The binder, a nanobody, covered a patch of an alphaproteobacterial FeoA family protein where strands run beside helices, with loops at the rim. The structures and binding effects described here are computed and would need confirming by experiment.

Target sequence: MTARICLGDTPCGFCGTIAAITVDGAHNGIPPAEIERRLLELGFVEGARVEVLHEGPVGKDPIAVRVDNATIALRRREAMSILVV

Starting nanobody: QVQLVESVGGLVQPGDSLRLSCAASGPSVRILAMAWFRQVPGKEREFVSHILLESFTEYADSVEGRFTISRDSAKRTVYLQMNTLAPEDTAAYYCAANYPEDDLVLVKLEFNSWGQGTLVTVSS

Residues are numbered sequentially along each chain, not by an antibody scheme. Each variant was made from the best design at that point, called the parent sequence, and compared with it.

## Variant 1: V107P

Binder Val107, in CDR3, formed a backbone hydrogen bond with target strand residue Ala73. With proline there, the design ranked far worse and could not be placed reliably on the target. Proline lacks an amide hydrogen and restricts the backbone, so it probably disrupted the strand pairing.

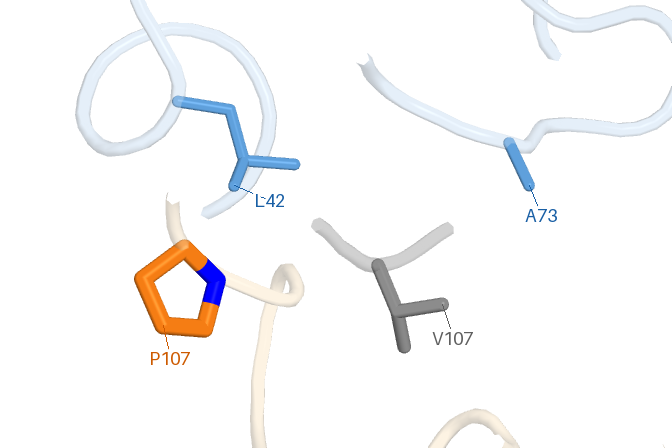
V107P laid onto the earlier design's pose near Leu42 and Ala73, with the old side chain gray, the new one orange and target residues blue. Dashes in these pictures mark polar contacts in a single prediction; the description keeps to bonds found in a majority of the models.

## Variant 2: L53V

In CDR2, Leu53 lay against the target's His54, Glu55, Pro62, Ile63 and Ala64. Predicted affinity was much lower with valine. It reached only Pro62, and binder Lys108 lost contact with target Leu42. The shorter side chain apparently could not span this patch.

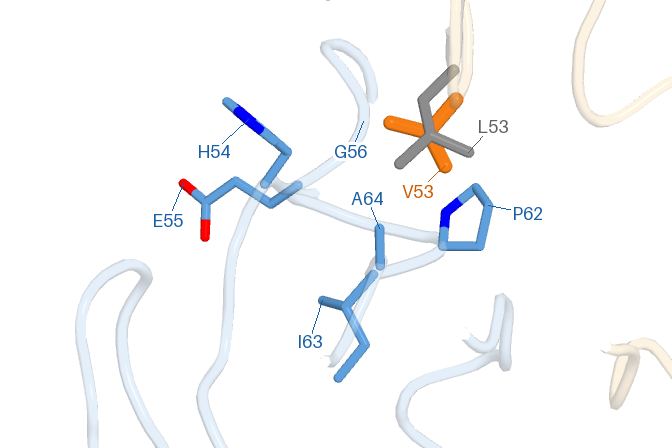
L53V among target residues His54 to Gly56 and Pro62 to Ala64.

## Variant 3: F56H

Phe56, also in CDR2, rested on target His54. The modelled interaction got stronger, and F56H joined the parent sequence. Histidine touched the same residue, so the contacts did not explain the gain, although a more polar ring may suit this spot.

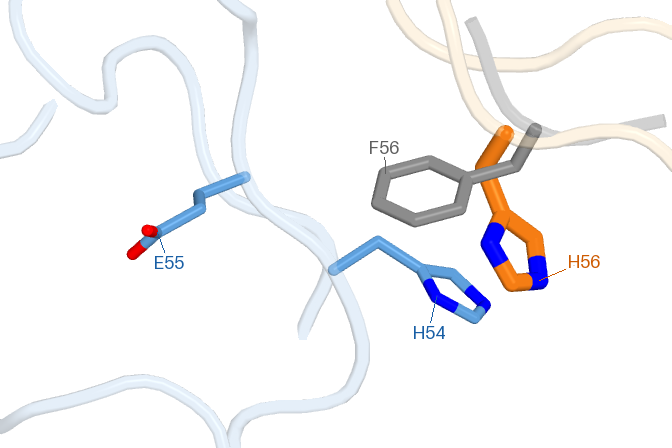
F56H beside target His54 and Glu55.

## Variant 4: L104Y + L109H

Binder Leu104 touched target Ile30, Arg38 and Glu78, while Leu109 contacted Thr71 and Ala73 and hydrogen-bonded to the Thr71 backbone. The pair was predicted to weaken binding greatly, and no dependable complex emerged. Either ring might have fitted poorly in place of leucine, but their effects could not be separated.

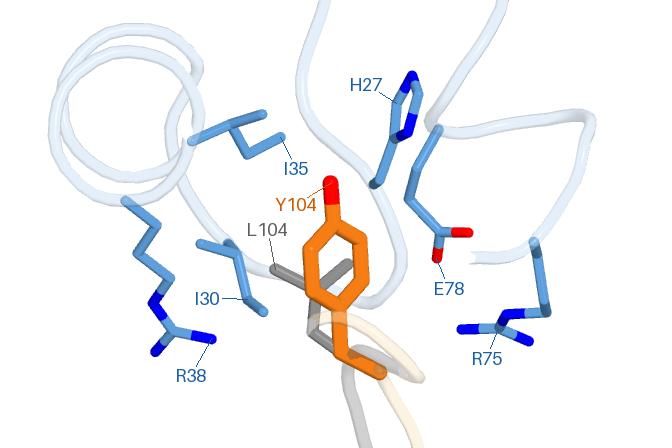
L104Y with target His27, Ile30, Ile35, Arg38, Arg75 and Glu78.

## Variant 5: L53A

This edit trimmed Leu53, which spanned target His54, Glu55 and Pro62 to Ala64, to a methyl group. The variant ranked far worse, with its position on the target uncertain. As with valine, lost nonpolar bulk was the likely cause.

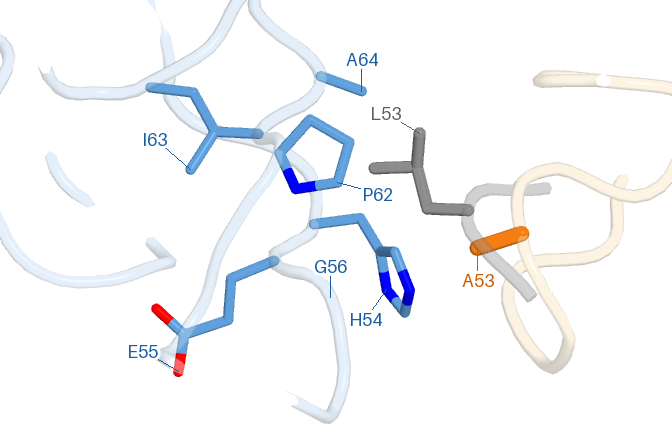
L53A with target His54 to Gly56 and Pro62 to Ala64.

## Variant 6: L109Q

Leu109 paired with the backbone of target Thr71 and lay over Thr71 and Ala73. The glutamine variant was expected to be a much weaker binder and had no well-defined binding mode. Glutamine can make the same backbone bond, which suggests that leucine's hydrophobic side chain mattered too.

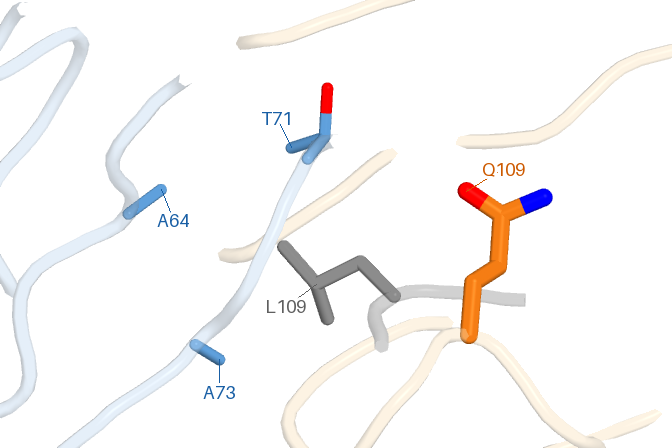
L109Q near target Ala64, Thr71 and Ala73.

## Variant 7: R30T + D103G

In CDR1, Arg30 touched target Pro62 but sat near Arg75, another positive charge. In CDR3, Asp103 leaned on target Asn28. Predicted affinity was higher, and both edits were carried forward.

Thr30 only grazed Arg75, and Gly103 made a backbone hydrogen bond to Asn28, as Asp103 had in the starting design. Binder Leu32 and Val105 gained contacts with Ala73 and Pro62, respectively, while Leu106 lost Arg38. Relief of charge repulsion and a more flexible loop were both plausible reasons, but neither edit was tested alone.

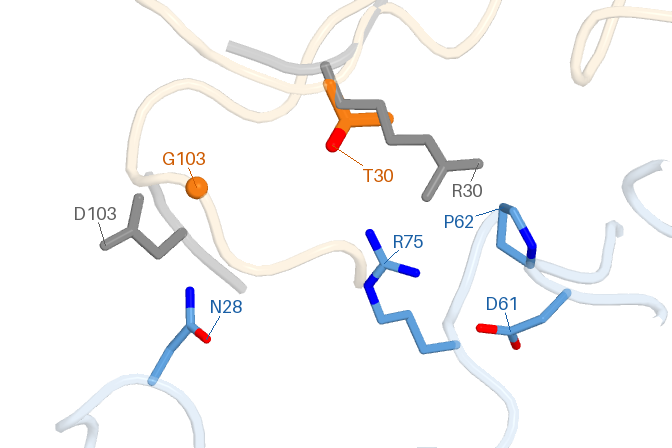
R30T + D103G with target Asn28, Asp61, Pro62 and Arg75.

## Variant 8: D102L

Binder Asp102 formed a salt bridge with Arg38 on a target helix. Leucine made the modelled interaction much weaker and left the docking unresolved. Removing the arginine's charged partner probably accounted for this.

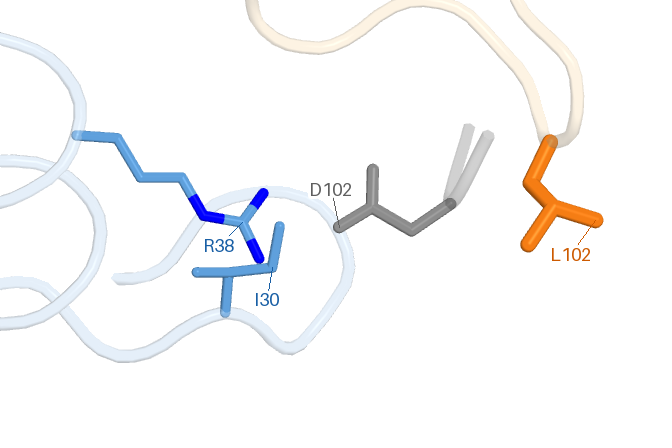
D102L near target Ile30 and Arg38.

## Variant 9: L106I

Leu106 of CDR3 nestled against target Leu39, Leu42 and Leu74. Its isomer ranked worse. Ile106 kept Leu39 but traded the other two leucines for Glu78, and the Leu32 and Val105 contacts gained in variant 7 disappeared. Branching nearer the backbone seemed to fit this hydrophobic site less well.

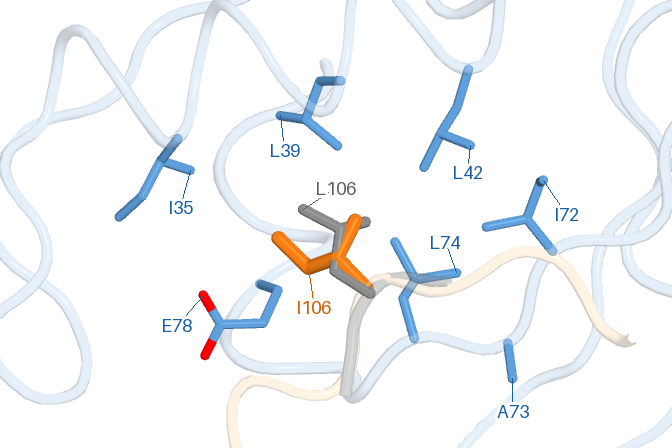
L106I among target Ile35, Leu39, Leu42, Ile72 to Leu74 and Glu78.

## Variant 10: L32R + E58V

Binder Leu32 touched target Ala73, whereas Glu58 had no lasting contact with the target. Predicted affinity was far lower, and no trustworthy placement was found. Arginine may have been unwelcome on a nonpolar spot near target Arg75, but E58V could also have contributed.

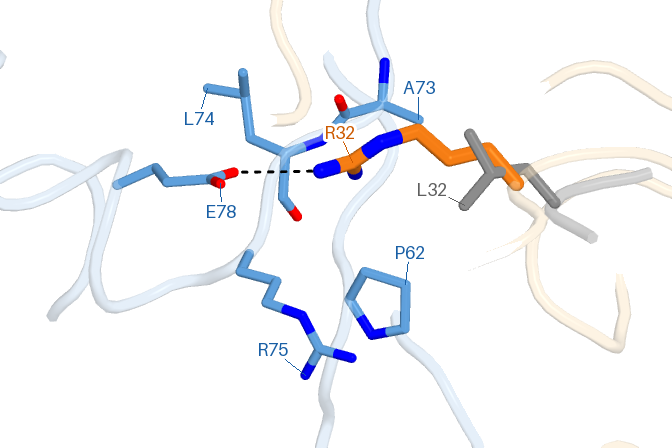
L32R with target Pro62, Ala73 to Arg75 and Glu78.

## Variant 11: S55R + V105P

Binder Ser55 brushed target Glu55 and Pro57. Val105 contacted Pro62, Leu74 and Arg75 and shared a backbone hydrogen bond with Arg75. Together, the edits were predicted to weaken binding sharply.

Arg55 reached target His54. Pro105 touched Arg75 and Glu78 but lost the hydrogen bond, Pro62 and Leu74, while binder Leu32 left Ala73. Proline was a plausible cause, though it was not tested alone.

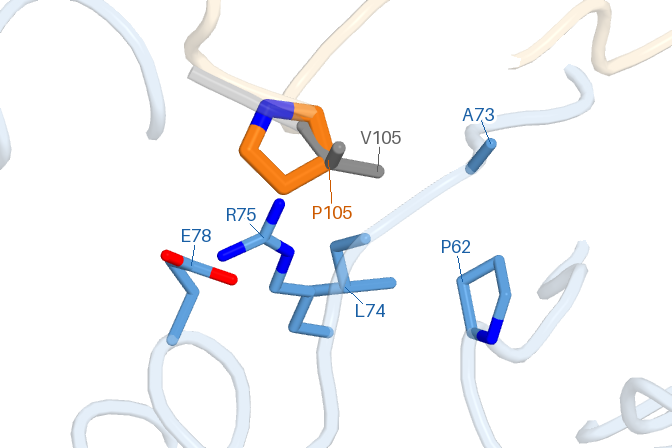
V105P with target Pro62, Ala73 to Arg75 and Glu78.

## Variant 12: L53F + S55G

Leu53 covered target His54, Glu55 and Pro62 to Ala64, and nearby Ser55 skimmed Glu55 and Pro57. This variant ranked far worse.

Phe53 exchanged His54 for Gly56, and Gly55 made no stable contact. Binder Glu54 moved from Pro57 to hydrogen-bond with target His54, and Val105 lost Pro62. CDR2 appeared to have shifted, perhaps loosened by glycine.

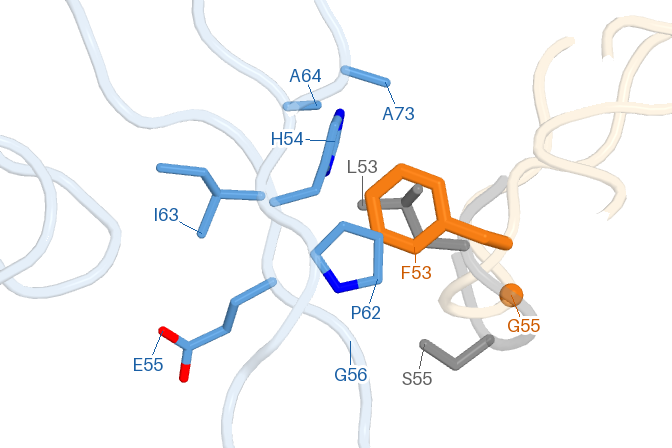
L53F + S55G with target His54 to Gly56, Pro62 to Ala64 and Ala73.

## Variant 13: S55A + V105P

The edits replaced Ser55, lightly touching target Glu55 and Pro57, and Val105, which met Pro62, Leu74 and Arg75. The modelled interaction got much weaker.

Ala55 just reached target His54. Pro105 retained the backbone bond to Arg75 this time but again lost Pro62 and Leu74. Those lost contacts could explain both V105P variants, although both also gave up Ser55.

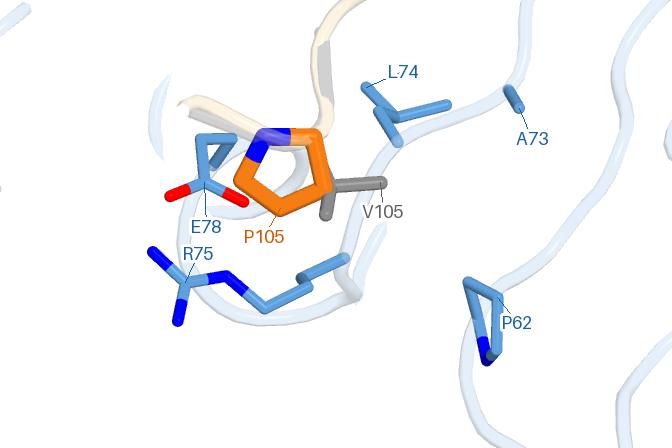
V105P beside target Pro62, Ala73 to Arg75 and Glu78.

## Variant 14: L53F

Here phenylalanine alone replaced Leu53 on target His54, Glu55 and Pro62 to Ala64. Predicted affinity was about the same, and the parent sequence was kept.

The ring held all those contacts and added Gly56 and Ala73, while binder Leu52 reached His54. Possibly offsetting this, binder Leu32, Glu54 and Val105 lost Ala73, Pro57 and Pro62, respectively. The comparison implicated S55G in variant 12's decline, at least alongside Phe53.

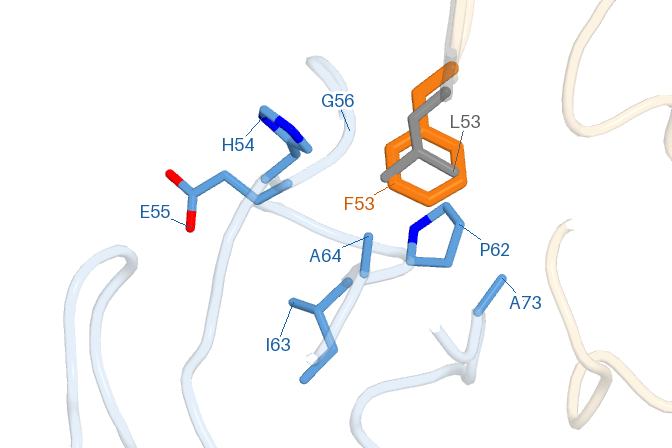
L53F with target His54 to Gly56, Pro62 to Ala64 and Ala73.

## Variant 15: L53V + L109Q

This pair replaced Leu53, on the target patch around Pro62, and Leu109, on Thr71 and Ala73. A far weaker binder was expected, and the model could not settle on a complex. Each edit had ranked far worse alone in an earlier parent sequence, so both probably contributed.

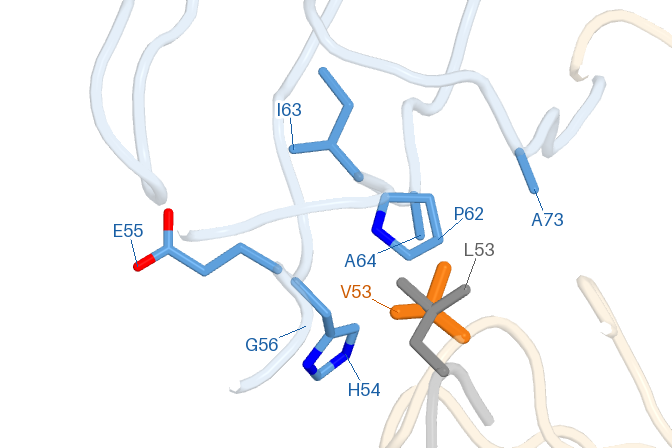
L53V with target His54 to Gly56, Pro62 to Ala64 and Ala73.

## Variant 16: L53V

Valine again replaced Leu53 against target His54, Glu55 and Pro62 to Ala64, now in the updated parent sequence. Predicted affinity was much lower. Val53 kept most of those neighbors but missed Ile63, and binder Val105 lost Pro62. Touching similar residues apparently did not make up for filling less space.

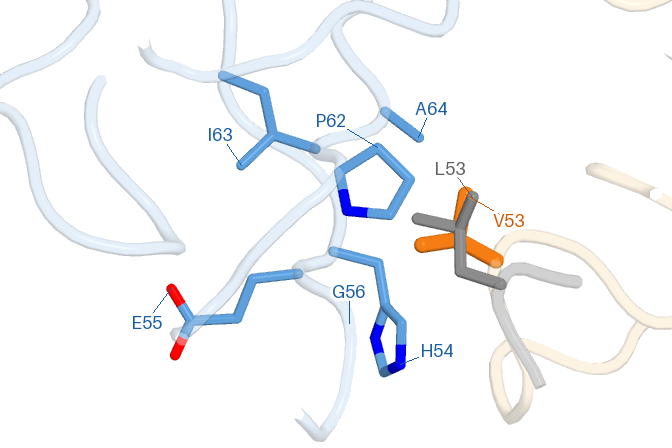
L53V near target His54 to Gly56 and Pro62 to Ala64.

## What the predictions favor

The best design was variant 7, carrying R30T + F56H + D103G. It ranked far better than the start, and its interface was predicted with confidence.

Final nanobody: QVQLVESVGGLVQPGDSLRLSCAASGPSVTILAMAWFRQVPGKEREFVSHILLESHTEYADSVEGRFTISRDSAKRTVYLQMNTLAPEDTAAYYCAANYPEDGLVLVKLEFNSWGQGTLVTVSS

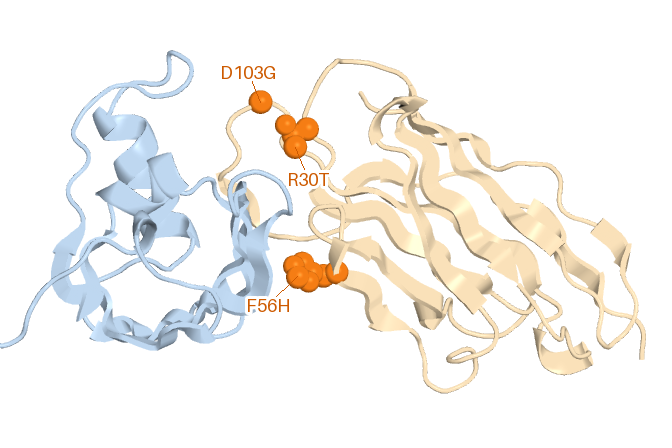
The final complex, with the target pale blue, the binder pale orange and side chains that differ from the start as orange spheres.

The predictions favor a CDR3 that pairs with the target's backbone, through binder Val105, Val107 and Leu109 to Arg75, Ala73 and Thr71. Around that pairing, they favor leucine at 106 against target Leu39, Leu42 and Leu74, a hydrophobic side chain at 109, and an acidic one at 102 facing Arg38. Leu104 and Lys108 also contacted the helices, but neither was edited alone.

In CDR2, they favor a large hydrophobic residue at 53, leucine or phenylalanine, and histidine over phenylalanine at 56. Threonine at 30, which removed a positive charge near target Arg75, was favored together with glycine at 103.

The edits to avoid are proline at 107, valine or alanine at 53, isoleucine at 106, glutamine at 109 and leucine at 102. Proline at 105, arginine at 32 and replacements of Ser55 also warrant caution, though they were seen only in combination with other edits.